# Minibinder design against a probable molybdenum cofactor guanylyltransferase from Thermodesulfobacteriota

Target sequence: MSKSDVTGIILAGGKSRRMGREKLFLDVGGQPLFERVFYPLRMVFDDILIVANDQKRFERYQVPLVSDIYPGSALGGLYSGLMHAATPWGFVCAADMPFVNLSLIRYLLTQTTNYDIVVPVSEQGVEPLFACYSKRCLPAMEQALENRQYKIIDVWETLRVCEVPMTKFRHLPAIETAFINLNREEDVHYSHQLLTPKRG

Starting binder: MSEREKLEELRKRAREIFPKIKNVFIVEFILEVALKAVRKPRFEEDAKVVFKQIREQSGGEISKEEYKKKVLELLEVVKEVLEESKR

Modelled complex:
């Protein structure tokens, strides 16, 4: 699929954590955590947007800022971002992934033919917040949100989903860290350990 | 040269510039970032950040200092090849 048919969608307004939105601006390897997601996606996709309800800190990035119209779940943010995208597809990425894997993004974009969703399966299971979604998903997402069904995976029942098993992408460089999310301040410290190169 | 031929030449030159990076996907990503940065200068700062992140994904195959030099070399090669099409 052409990258011009896909909007990068960064979900920055998810549920409050202990550190909340402040963690997105903590330093990880010499840059704010959020920027470890923002800049790679901006280099991959011509169109990118940020979903957040507290938008002031994101204005500096000079991309469209989208309010989550169904706050309280990741599905609401996903729906709101995808609805605002000008392209037929969105690539959704959580804002707290310090090791965004560019090779994996490109691989997933090649798997969209005849599907509505392309999602990788890691050792932890499906990764719905690092995945491709067609705008054809919007009616099912809206119906789920209106019925207070907030599990993203449950929306998939009526959709054509490509679950990409890890055996298809395990060979890509740096895949072992691709799905790490930073949820707490001590997770930021752990990320610095991962950024220390091995002497070779 | 056609656009396709220029890209094929650039892929060859990029592999020659980064012989220590064995994974071809990494070298091709470095080239793609370089192409975007040269074609669309408003992304130069974005490119600097992403070049650093790509090196992190190379597993330490190349030192930070050598990598920086070779990225600059690649940027010059990209500029030269693209300028030939404008003349």
């Amino acid at each position: 699929m052409s990258k011009s048919d896909v909007t990068g969608i960064i979900l920055a307004g998810g549920k409050s954590r202990r550190m909340g939105r402040e963690k997105l601006f903590l330093d990880v390897g010499g840059q704010p955590l959020f920027e470890r997601v923002f800049y790679p996606l901006r280099m991959v996709f011509d169109d990118i947007l940020i979903v957040a309800n507290d938008q002031k800190r994101f204005e500096r990035y000079q991309v469209p800022l989208v309010s989550d119209i169904y706050p309280g779940s990741a599905l609401g943010g996903l729906y709101s971002g995808l609805m605002h995208a000008a392209t037929p597809w969105g690539f959704v990425c959580a804002a707290d992934m310090p090791f965004v894997n560019l090779s994996l993004i490109r691989y997933l974009l090649t798997q969209t033919t005849n599907y509505d969703i392309v999602v990788p399966v890691s050792e932890q299971g499906v990764e719905p917040l690092f995945a491709c979604y067609s705008k054809r998903c919007l009616p099912a997402m809206e119906q789920a949100l209106e019925n207070r069904q907030y599990k993203i995976i449950d929306v998939w029942e009526t959709l054509r989903v490509c679950e990409v098993p890890m055996t298809k992408f395990r060979h890509l460089p740096a895949i072992e860290t691709a799905f790490i999310n930073l949820n707490r301040e001590e997770d930021v410290h752990y990320s610095h350990q991962l950024l220390t190169p091995k002497r070779g | 040269m056609s656009e396709r031929e220029k890209l094929e030449e650039l892929r060859k030159r990029a592999r020659e510039i980064f012989p220590k990076i064995k994974n071809v996907f990494i070298v091709e990503f470095i080239l793609e970032v370089a192409l975007k940065a040269v074609r669309k200068p408003r992304f130069e700062e974005d490119a600097k950040v992403v070049f650093k992140q790509i090196r992190e994904q190379s597993g330490g195959e190349i030192s930070k200092e050598e990598y920086k030099k070779k990225v600059l070399e690649l940027l010059e090669v990209v500029k030269e090849v693209l300028e030939e099409s404008k003349r």

All structures here are computed, and the effect of each change on binding is predicted rather than measured.

## The binder's third helix

The first mutant changes binder glutamine 53 to arginine. Gln53 hydrogen bonds to the backbone of target Arg36 and rests against target Pro40. The result is a large predicted loss, and the model cannot place the binder reliably. Arginine may be too long to keep that bond, and it brings positive charge close to Arg36.

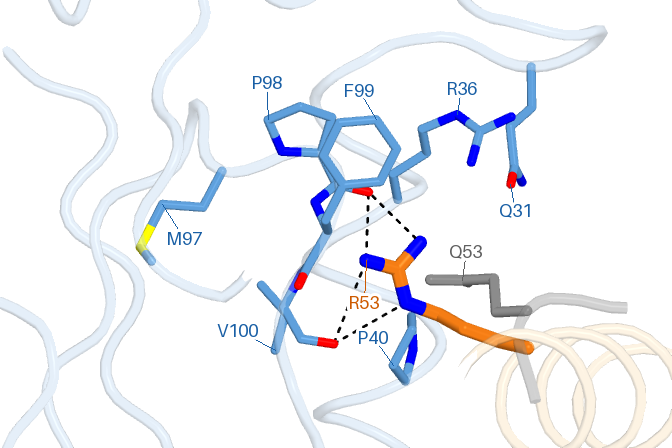
Binder glutamine 53 (gray) to arginine (orange), with target residues in blue, including Arg36 and Pro40. Each close-up shows one of several predicted models, with close polar atoms joined by dashes; some don't hold up in repeat predictions, and the text doesn't count them.

Next comes binder isoleucine 54 to aspartate, at a position with no consistent target contact. This is predicted to weaken binding and leaves the binding mode uncertain. Lost contacts do not explain it, though a charge may be poorly tolerated in a hydrophobic part of the helix.

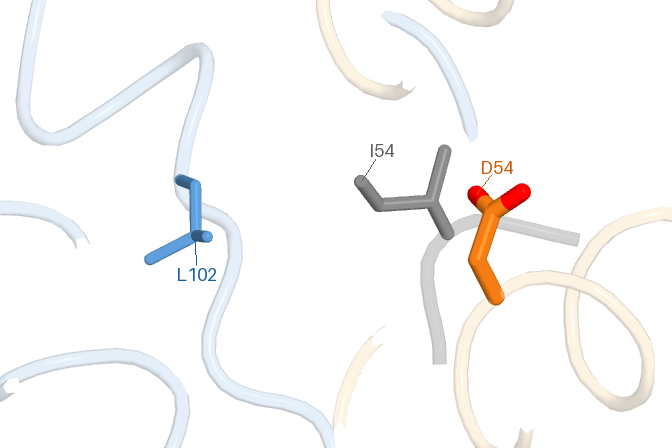
Binder isoleucine 54 to aspartate, shown with target Leu102.

Binder Ala47 only grazes target Met43. With alanine 47 changed to tyrosine, the mutant ranks lower than the parent sequence, and its placement is unclear. There may be too little room for a ring.

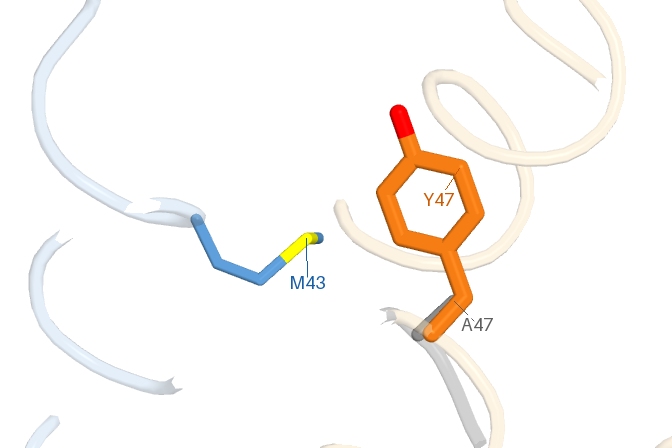
Binder alanine 47 to tyrosine, shown with target Met43.

Binder Asp46 lies against target Tyr39 and forms a salt bridge with target Arg42. For aspartate 46 to alanine, the predicted effect is negative, with no dependable model of the complex. The likely cost is the charge pair, which a methyl group cannot supply.

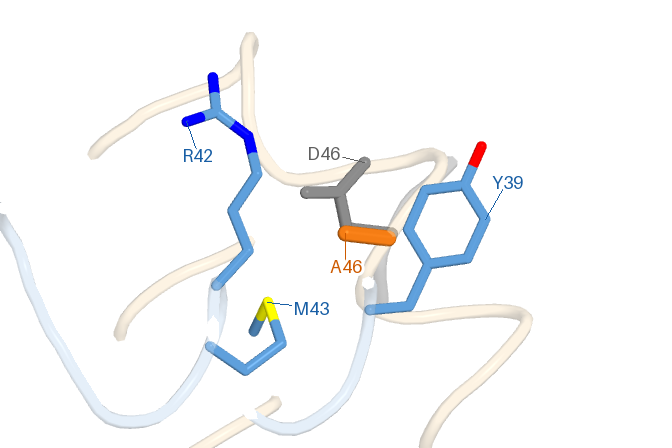
Binder aspartate 46 to alanine, laid onto the parent's pose, with target Tyr39, Arg42 and Met43.

Another mutant changes the same Arg42 partner, binder aspartate 46, to phenylalanine. It is predicted to diminish binding greatly, and the arrangement is again unresolved. A ring could in principle stack with target Tyr39, but it probably adds crowding on top of losing the charge.

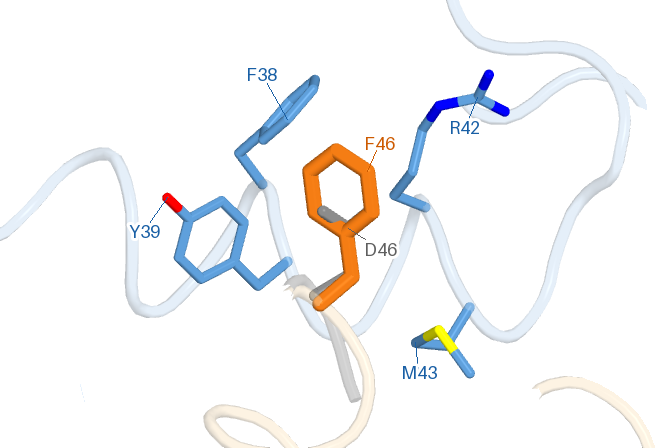
Binder aspartate 46 to phenylalanine, with target Phe38, Tyr39, Arg42 and Met43.

Further along, binder Glu56 pairs with target Arg36 and touches target Leu195. Changing glutamate 56 to valine gives a predicted loss and an uncertain complex. Valine cannot form the salt bridge, and its branched side chain generally suits helices less well.

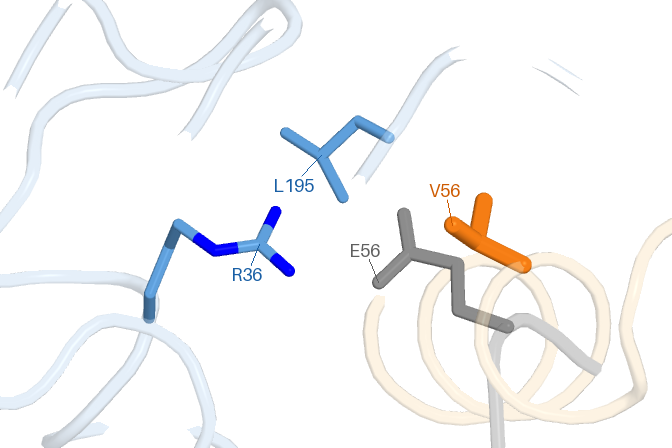
Binder glutamate 56 to valine, with target Arg36 and Leu195.

Binder glutamine 53 to leucine replaces the amide that bonds to the target's Arg36 backbone beside Pro40. The mutant ranks far lower, without a trustworthy placement. Leucine is near glutamine in size but its side chain cannot hydrogen bond. Together with the arginine result, this suggests that the site needs both the right reach and a polar tip.

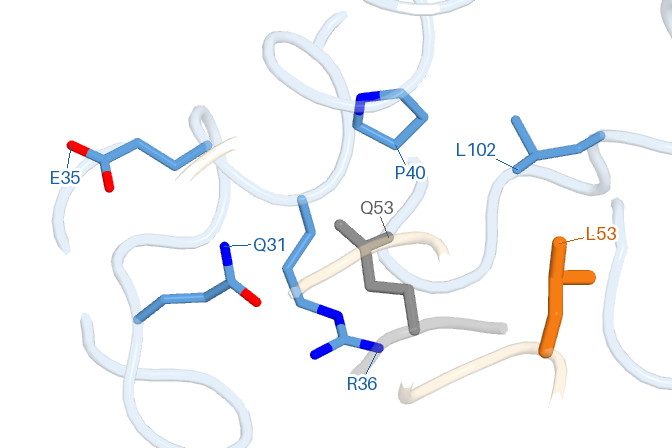
Binder glutamine 53 to leucine, laid onto the parent's pose, with target residues including Arg36 and Pro40.

## Around target Arg106, Arg42 and Met43

On the binder's second helix, Glu32 forms a salt bridge with target Arg106. Changing glutamate 32 to lysine is predicted to weaken binding, and the model settles on no clear orientation. The reversal plausibly turns attraction into repulsion.

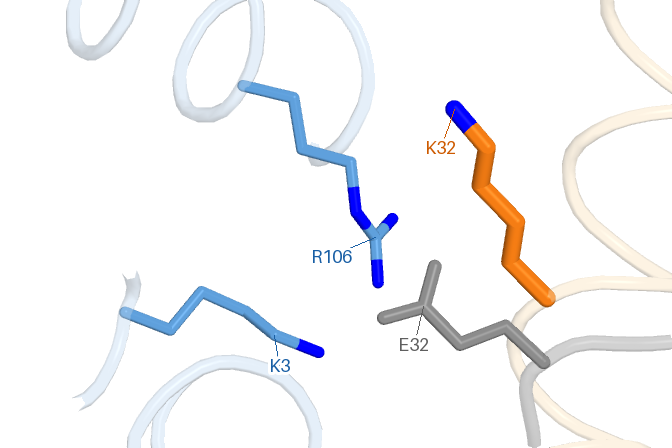
Binder glutamate 32 to lysine, with target Lys3 and Arg106.

Back on the third helix, binder aspartate 46 to glutamate lengthens the side chain that meets target Tyr39 and Arg42. This brings a predicted gain, and the mutant becomes the parent sequence.

Glu46 keeps both contacts while the binder shifts on the target. Binder Phe29 now reaches target Val44, and binder Gln57 hydrogen bonds to the backbone of target Leu102. Meanwhile binder Lys36 gives up its bond to the target's Met43 backbone and its salt bridge with target Asp46. The extra methylene may let the binder settle better while holding on to Arg42.

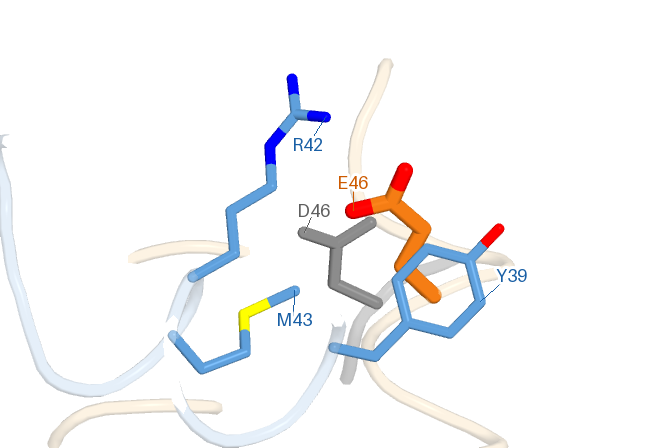
Binder aspartate 46 to glutamate, with target Tyr39, Arg42 and Met43.

In this parent, binder Phe25 leans on target Arg106 and Tyr107. Changing phenylalanine 25 to methionine leaves predicted binding essentially unchanged, so Phe25 stays. Methionine contacts target Ser103 and Arg106, and binder Lys52 bonds to the backbone of target Gly29. A flexible hydrophobic side chain seems able to stand in for the ring.

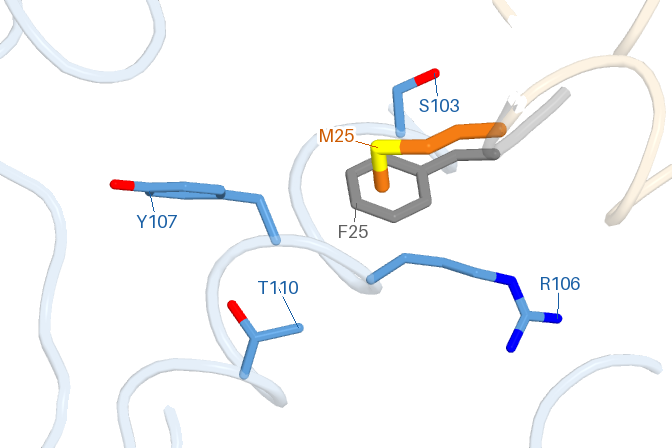
Binder phenylalanine 25 to methionine, with target Ser103, Arg106, Tyr107 and Thr110.

Binder alanine 47 to aspartate alters the small residue at the edge of target Met43. The predicted effect is strongly negative, and the binder's position becomes uncertain. Since tyrosine also ranks lower here, the spot is probably tight and nonpolar, with little tolerance for bulk or charge.

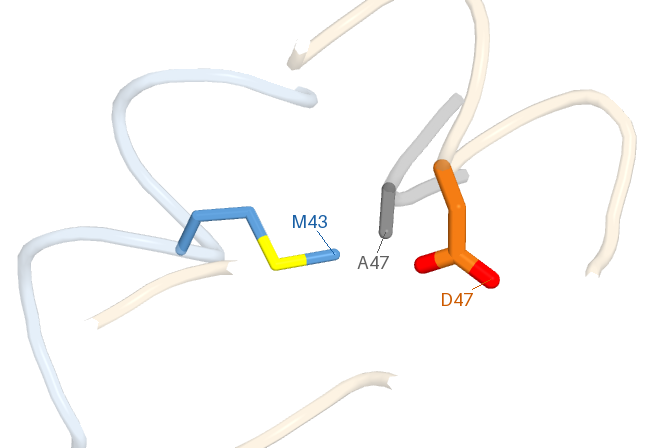
Binder alanine 47 to aspartate, laid onto the parent's pose, with target Met43.

Binder Lys36 hydrogen bonds to the backbone of target Arg42 and lies along target Met43. Lysine 36 to valine is predicted to diminish binding sharply, leaving no reliable complex. Lysine offers a long hydrocarbon stem and an amine at its tip, whereas valine lacks the amine and is probably too short to cover Met43.

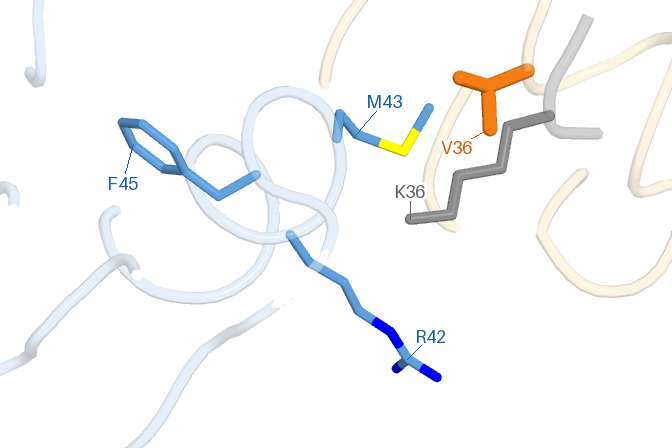
Binder lysine 36 to valine, with target Arg42, Met43 and Phe45.

Binder glutamate 46 to arginine reverses the charge that touches target Tyr39 and pairs with target Arg42. A large predicted loss follows, and the model cannot position the binder with confidence. Two arginines would likely repel each other. Across all the residues tried here, the acids fare best, which points to the salt bridge as the key feature.

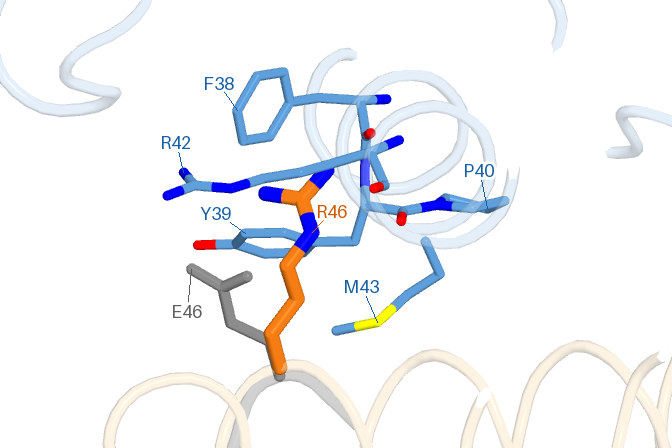
Binder glutamate 46 to arginine, laid onto the parent's pose, with target residues including Tyr39 and Arg42.

## The second helix near target Pro173 and Ser103

Binder Ile26 sits against target Pro173. Changing isoleucine 26 to leucine is predicted to strengthen binding, and the change joins Glu46 in the parent sequence. Leu26 touches the same proline, so the contacts offer no explanation. Leucine may fit the ring more closely or favor the helix more.

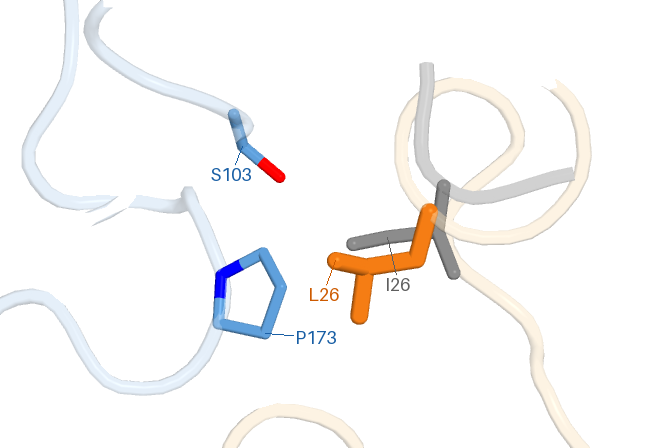
Binder isoleucine 26 to leucine, with target Ser103 and Pro173.

One turn along, binder Phe29 makes hydrophobic contact with target Val44 and Leu102. With phenylalanine 29 changed to aspartate, the mutant ranks far higher and becomes the parent sequence.

Asp29 lies against target Leu102 and Ser103, hydrogen bonds to both the backbone and side chain of Ser103, and forms a salt bridge with target Arg106. Binder Glu32 loses its own bridge to that arginine. Nearby, binder Asn23 bonds to the backbone of target His171, and the backbone of binder Phe25 bonds to Ser103. The likely reason for the predicted gain is that a short carboxylate satisfies polar groups that a phenyl ring cannot, while letting the start of the helix come closer.

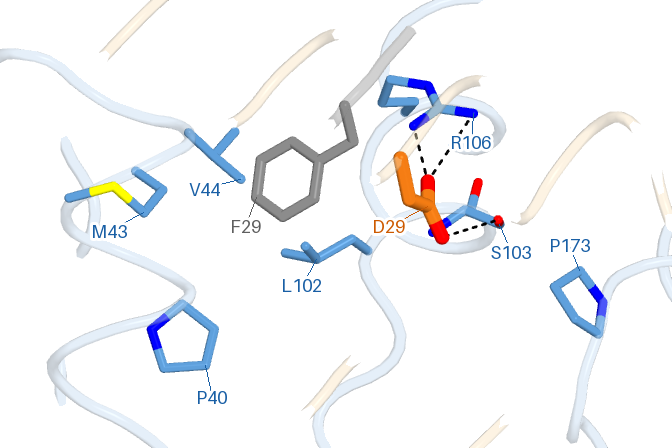
Binder phenylalanine 29 to aspartate, with target residues including Val44, Leu102, Ser103 and Arg106.

## The resulting interface

The best design carries aspartate 46 to glutamate, isoleucine 26 to leucine and phenylalanine 29 to aspartate. It ranks far higher than the starting binder, and its interface is predicted with confidence.

Final binder: MSEREKLEELRKRAREIFPKIKNVFLVEDILEVALKAVRKPRFEEEAKVVFKQIREQSGGEISKEEYKKKVLELLEVVKEVLEESKR

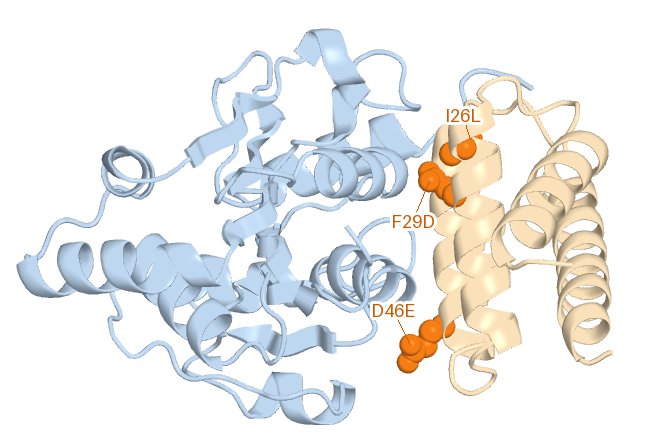
The final complex, with the target in pale blue, the binder in pale orange and the side chains that differ from the start as orange spheres.

## What this target wants from a binder

The predictions favor acidic side chains facing the target's arginines: binder Asp29 at Arg106 and Ser103, Glu46 at Arg42, and Glu56 at Arg36. Length appears to matter too, as glutamate ranks above aspartate at position 46. They also favor binder Gln53 and Lys36, whose polar tips reach the target's backbone.

Nonpolar contacts fill in between. In the final model, binder Leu26 and Phe25 meet target Pro173, Val33 and Val50 cover target Met43, and Ile54 touches target Leu102. Leucine is preferred to isoleucine at binder position 26, position 25 accepted methionine when tested, and position 47 does best as the small alanine.

The predictions argue against positive charge at binder positions 32, 46 and 53, hydrophobic replacements at 36, 46, 53 and 56, and aspartate at 47 or 54. Yet a hydrophobic contact is not always worth keeping: beside target Ser103 and Arg106, they strongly favor a small acid over an aromatic ring.